User: How does a binder grip a site that mixes small alanines and glycines, long charged arginines and a proline-rich loop? The target is a DUF309 domain-containing protein from Actinomycetota, and the design is a 65-residue minibinder.

Target: MFTPRREPDPVPRTAPPGAPPVAPPGWPRDVRAAGAPEWERTAVDWLLDICPPEYRGYPGLRRHPVVLARFAVLHVEASQAAVNRGLSEGRGVLRDVAGESEVAAALEVWGREAARLIGVRRAVGLVEEALRGRRYVARM

Starting binder: MMTEEERVAEELLEPFEELLEVRERLGGRMSDEEVLELFEELIYPYRPRMRRRVRRIFRRYMRRR

Folding the sequences together gives this model.
Amino acid sequence: MFTPRREPDPVPRTAPPGAPPVAPPGWPRDVRAAGAPEWERTAVDWLLDICPPEYRGYPGLRRHPVVLARFAVLHVEASQAAVNRGLSEGRGVLRDVAGESEVAAALEVWGREAARLIGVRRAVGLVEEALRGRRYVARM
Amino acid sequence: MMTEEERVAEELLEPFEELLEVRERLGGRMSDEEVLELFEELIYPYRPRMRRRVRRIFRRYMRRR
């Protein structure tokens, strides 16, 4: 089950002269490219969307986007660890309580989530680097 | 001299290999096209023609393995 792809935001023309601002491969679709108007606000909104909803209850996170990004990275890494444990341990843990088809379905869910989280982990890393002021330069 | 799509593919090889590893852990149940569907999340910022070119590179990569 895959979400339909959204069309990417237009590449901004405002910075720097002579070089188009571009989102690197893997940049999250709901965040404007770094340097675009309001891009940090869209980054904060997206980071909160991928984190547990409880993080919205700590206003300090919203006020400090680099800190929020680090929270999001750690959350995504913990999620990856959980699904990888499901893939490694799930058949054994479930064999006495679920049928073969239910176990296979669970493994498929863990696998699909593991694949999805690869993209999310890259996305949150790219946003963290941009919030820290690191500029994406396309490789030559 | 590398083309633009080759540069993008080079930057994305590592996450693509991670996707292939997930397929292996699922016992190979994920088809090449399903891997490419998941891969689309990594190239959506590009124009449709560029996305098709990058997908073609990785489709060929999978066939040679």

Advisor: It has to cover nonpolar surface while finding partners for charges and exposed backbone. All structures and binding effects discussed here are computed predictions, not laboratory measurements.

User: Explain briefly how the binder swaps R7Y+R49S change binding.

Advisor: R7 touches target M140, while R49 has no steady partner. Predicted binding stays about level, so the starting design remains the parent sequence, the best so far. Y7 moves to target R139 and binder E4 picks up M140, perhaps offsetting lost hydrogen bonds to target Y136 and W27.

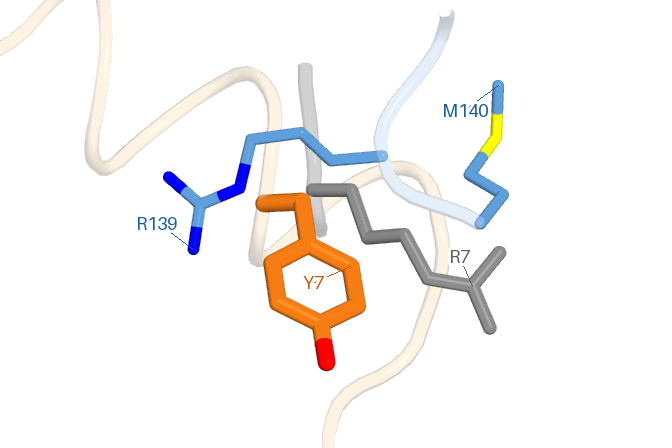
R7Y near target R139 and M140, with the old side chain gray, the new one orange and target residues blue. Each close-up shows one of several predicted models, with close polar atoms joined by dashes; the text counts only contacts that most of the models share.

User: Does P15Q+L42F gain or lose affinity?

Advisor: P15, in helix 1, touches target R122; L42, in helix 2, shares a backbone hydrogen bond with target G26. The variant gains predicted affinity and becomes the parent sequence. Q15 hydrogen-bonds to R122 and touches target I118, F42 additionally reaches target G119 and R122, and binder E11 gains a salt bridge to R122. Enclosing that arginine may help, though this round cannot separate the swaps.

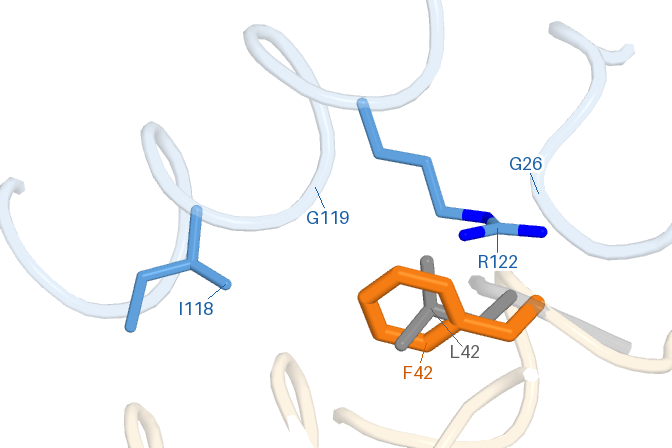
L42F beside target G26, I118, G119 and R122.

User: Give me a call on Q15Y+E18W: keep, cut or indifferent?

Advisor: Both old residues touch target I118, and Q15 bonds to target R122. Cut; predicted binding worsens sharply. No reliable pose emerges, possibly because two large rings crowd this face of helix 1.

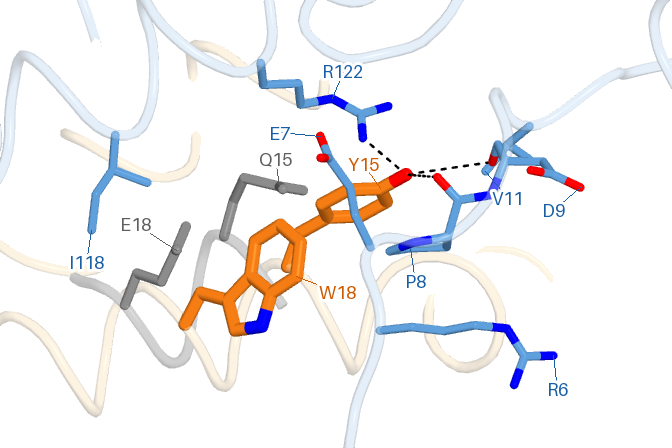
Q15Y+E18W with target residues including P8, D9, I118 and R122.

User: Say we engineer in L12I+Y44W. Gain, loss or no real change?

Advisor: L12 rests against target P25 and R122, and loop residue Y44 hydrogen-bonds to the backbone of target W27, P28 and R29. A large predicted loss. The binder has no dependable placement; losing the tyrosine hydroxyl is one plausible cause.

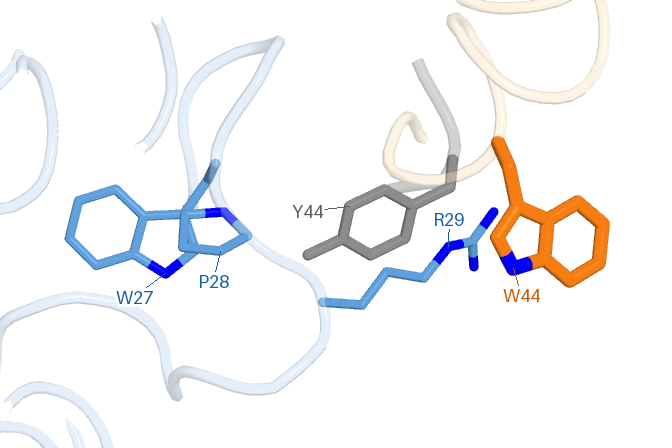
Y44W, overlaid on the earlier pose, near target W27, P28 and R29.

User: Does Q15P+R47E make it bind better?

Advisor: Q15 contacts target I118 and R122; loop residue R47 has no lasting contact. No, it is predicted to bind worse. The pose shifts, and proline touches R122 without a hydrogen bond, suggesting that the amide matters, although R47E may contribute.

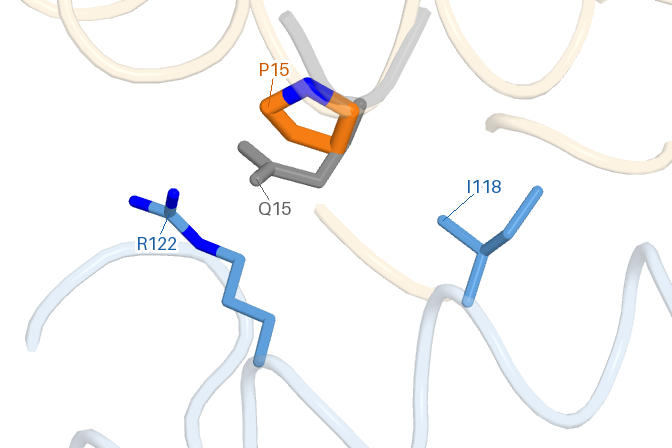
Q15P beside target I118 and R122.

User: How does E4Y+P45V change binding?

Advisor: Neither E4, in helix 1, nor loop residue P45 steadily touches the target in the parent sequence. The pair severely erodes predicted binding. No credible pose remains, and the contacts do not explain why.

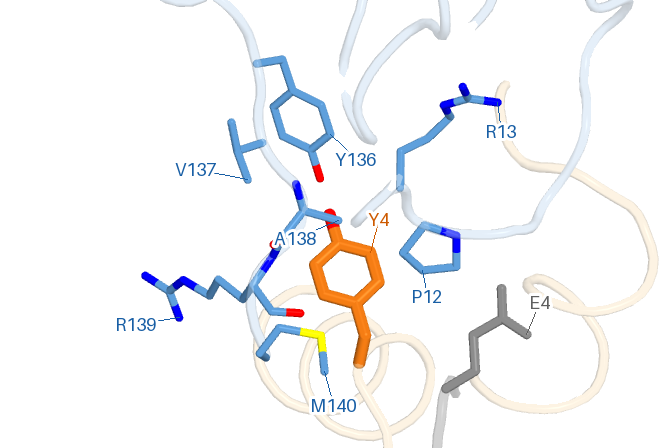
E4Y, overlaid on the earlier pose, near target Y136, R139 and M140.

User: Does F42M alone gain or lose affinity?

Advisor: F42 lies against target G26, G119 and R122. The variant loses much of its predicted affinity and finds no convincing pose. In this sequence, flexible methionine seems a poor substitute for a flat ring over the glycines.

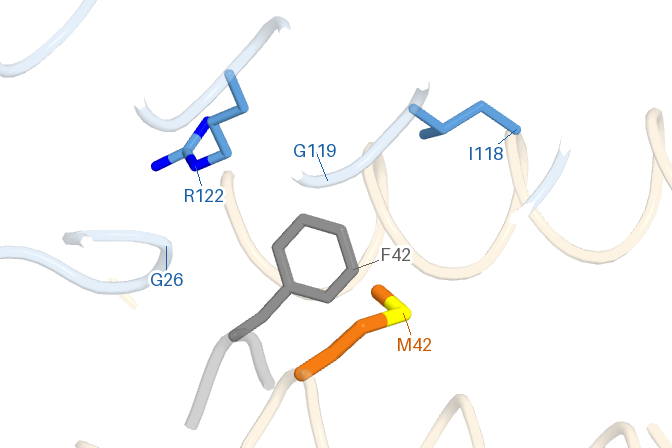
F42M, overlaid on the earlier pose, beside target G26, I118, G119 and R122.

User: Keep, cut or indifferent on R25N?

Advisor: R25, in helix 1, hydrogen-bonds to target N84 and S88 and leans on L87. Cut; modelled binding worsens. Asparagine holds no steady contact, probably because it is too short.

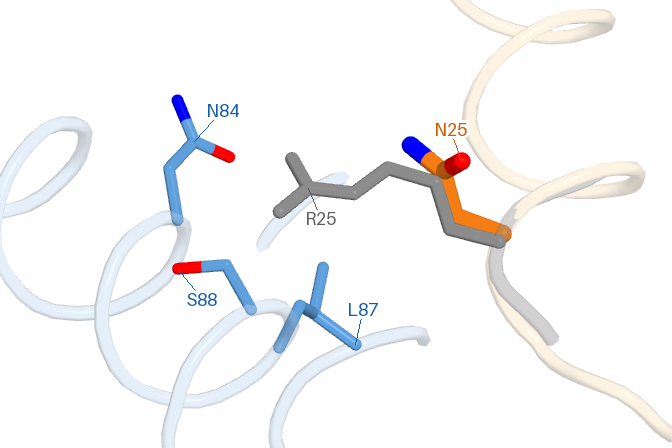
R25N near target N84, L87 and S88.

User: Say we add L38Y. Gain, loss or no real change?

Advisor: L38, in helix 2, only grazes target A115. A predicted gain, and the swap joins the parent sequence. Tyrosine settles against target A115 and R116, apparently filling space that leucine leaves open, and binder P45 now meets target A23.

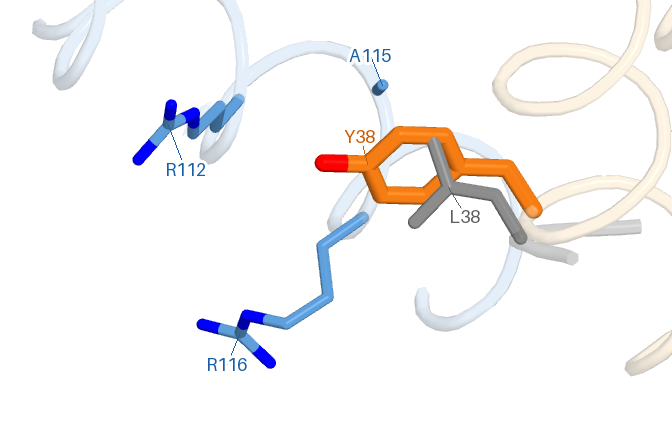
L38Y beside target R112, A115 and R116.

User: Does M1G+P45N make it bind better?

Advisor: M1 has no steady partner, and P45 touches target A23. Yes, predicted binding goes up, and both swaps carry forward. N45 hydrogen-bonds to the A23 backbone, and binder R29 gains a backbone hydrogen bond with target R112. G1 remains unengaged, so N45 is the likelier contributor, though it is not tested alone.

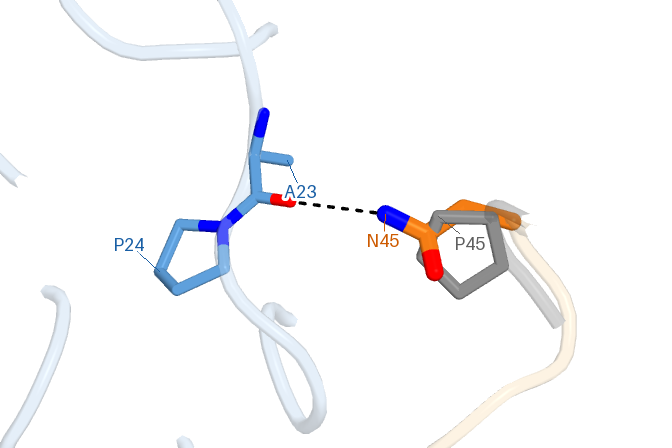
P45N near target A23 and P24, with the old binder overlaid on the new pose.

User: Briefly, what does Q15D+E41Q do to binding?

Advisor: Q15 contacts target I118 and R122; E41, in helix 2, forms a salt bridge with target R29. The pair erodes predicted binding. D15 pairs with R122 but leaves I118, while Q41 touches target G119 instead of R29. The new salt bridge apparently cannot repay those losses.

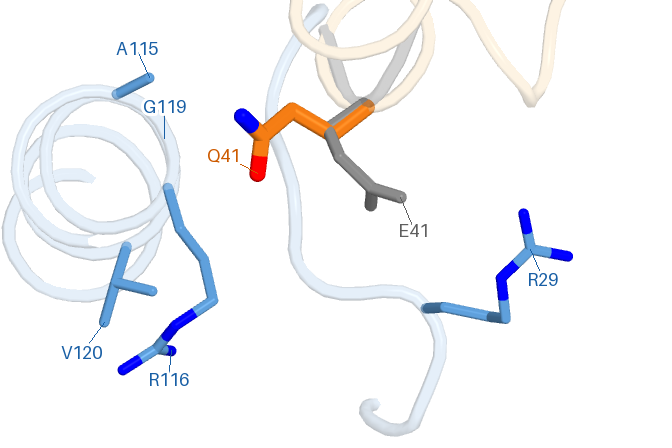
E41Q near target R29, R116 and G119.

User: Does E11K+N45R gain or lose affinity against the parent sequence?

Advisor: E11, in helix 1, touches target P25 and bonds to R122 and Y136; N45 bonds to target A23. It loses predicted affinity. The pose shifts, K11 keeps P25 and makes a backbone bond with R122, and R45 merely touches A23. The missing salt bridge and added positive charge near an arginine are plausible causes.

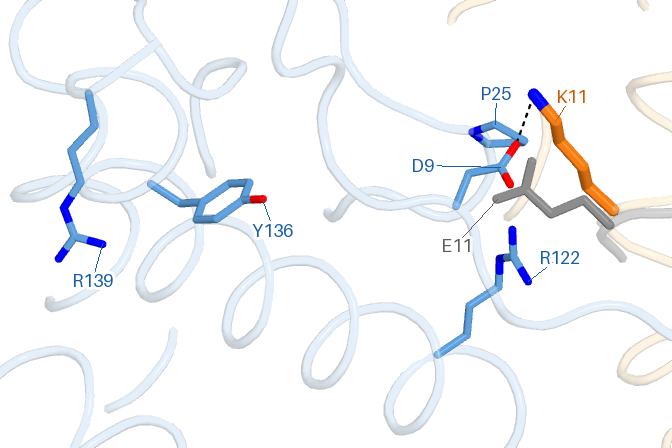
E11K near target P25, R122 and Y136.

User: Your call on M30F+F42M?

Advisor: Loop residue M30 skims target R112 and A115; F42 covers target G26, I118, G119 and R122. Indifferent; predicted binding is flat, so the parent sequence stands. In a shifted pose, F30 rests against R112 and A115, while M42 keeps only the glycines. Since F42M alone fares badly earlier, F30 or the swaps adopted since may compensate.

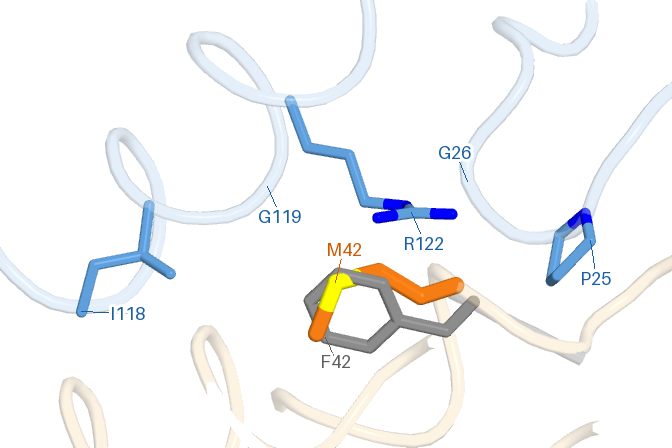
F42M beside target G26, I118, G119 and R122.

User: Say we introduce R7D+F42Y. Gain, loss or no real change?

Advisor: R7 touches target M140, and F42 covers the patch around target G119. No real change is predicted, and neither swap is kept. Y42 adds a hydrogen bond to the G119 backbone but leaves target I118, and D7 disengages, so the effects may cancel.

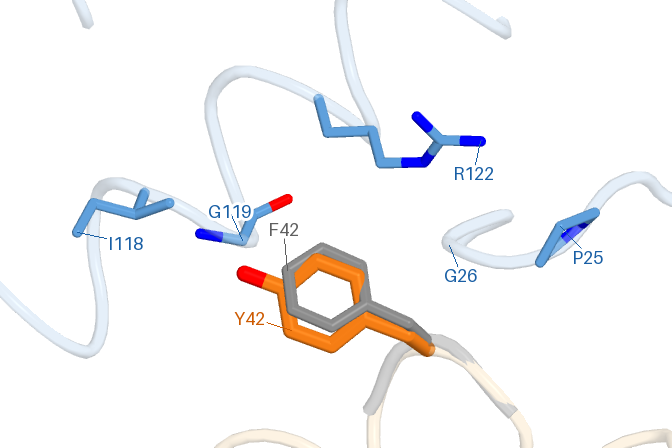
F42Y beside target G26, I118, G119 and R122.

User: Does E18L+E41S improve binding?

Advisor: E18 touches target I118, and E41 pairs with target R29. No, it is expected to bind worse. The pose shifts; L18 keeps I118, but S41 has no steady partner. As in the E41Q round, the lost salt bridge is a suspect, though neither round isolates it.

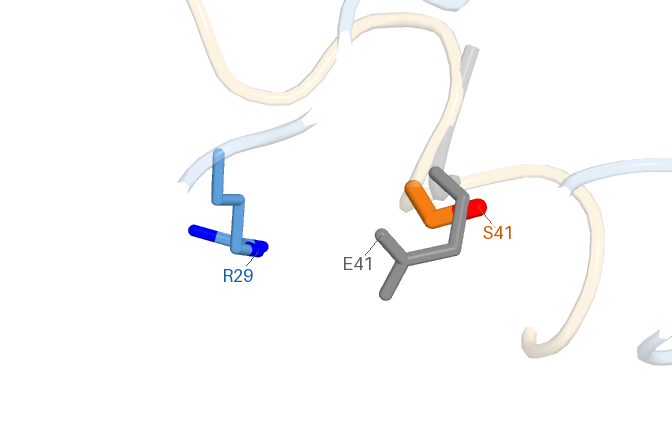
E41S near target R29.

User: How does Y44L change binding?

Advisor: Y44 bonds to the backbone of target W27, P28 and R29. The swap greatly erodes predicted binding. Leucine still touches target R29, but those bonds vanish, as does binder E41's salt bridge. Tyrosine's hydroxyl probably anchors this region.

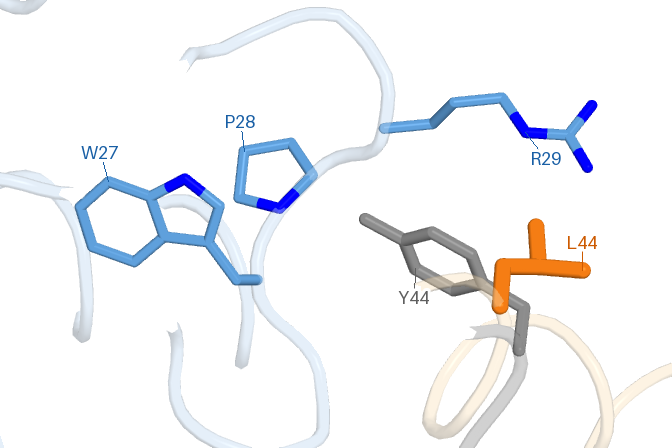
Y44L near target W27, P28 and R29.

User: Which design is best overall?

Advisor: The one carrying M1G+P15Q+L38Y+L42F+P45N. It is predicted to bind far better than the start, with a confidently modelled interface.

Final binder: GMTEEERVAEELLEQFEELLEVRERLGGRMSDEEVLEYFEEFIYNYRPRMRRRVRRIFRRYMRRR

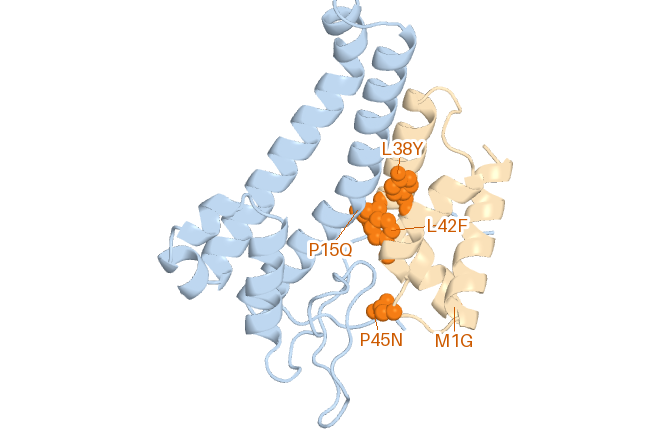
The final complex, with the target pale blue, the binder pale orange and side chains that differ from the start as orange spheres.

User: So what does this target want from a binder?

Advisor: The predictions favor aromatic rings over its small residues: binder Y38 against target A115 and the neighboring arginines, and phenylalanine, or perhaps tyrosine, at binder position 42 over target G26 and G119. Binder L19, V22 and L26 line the target helix with nonpolar side chains, though no swap tests them.

Around that core, they favor polar groups with enough reach: binder Y44 and probably N45 for the target loop's backbone, and binder R25 for target N84 and S88. Paired swaps also point to binder E11 and Q15 for target R122, and binder E41 for target R29.

They disfavor shortening binder R25, replacing Y44, or using methionine at 42 alone. With less certainty about the individual swaps, they also disfavor removing the acids at 11 and 41 or placing bulky rings at both 15 and 18.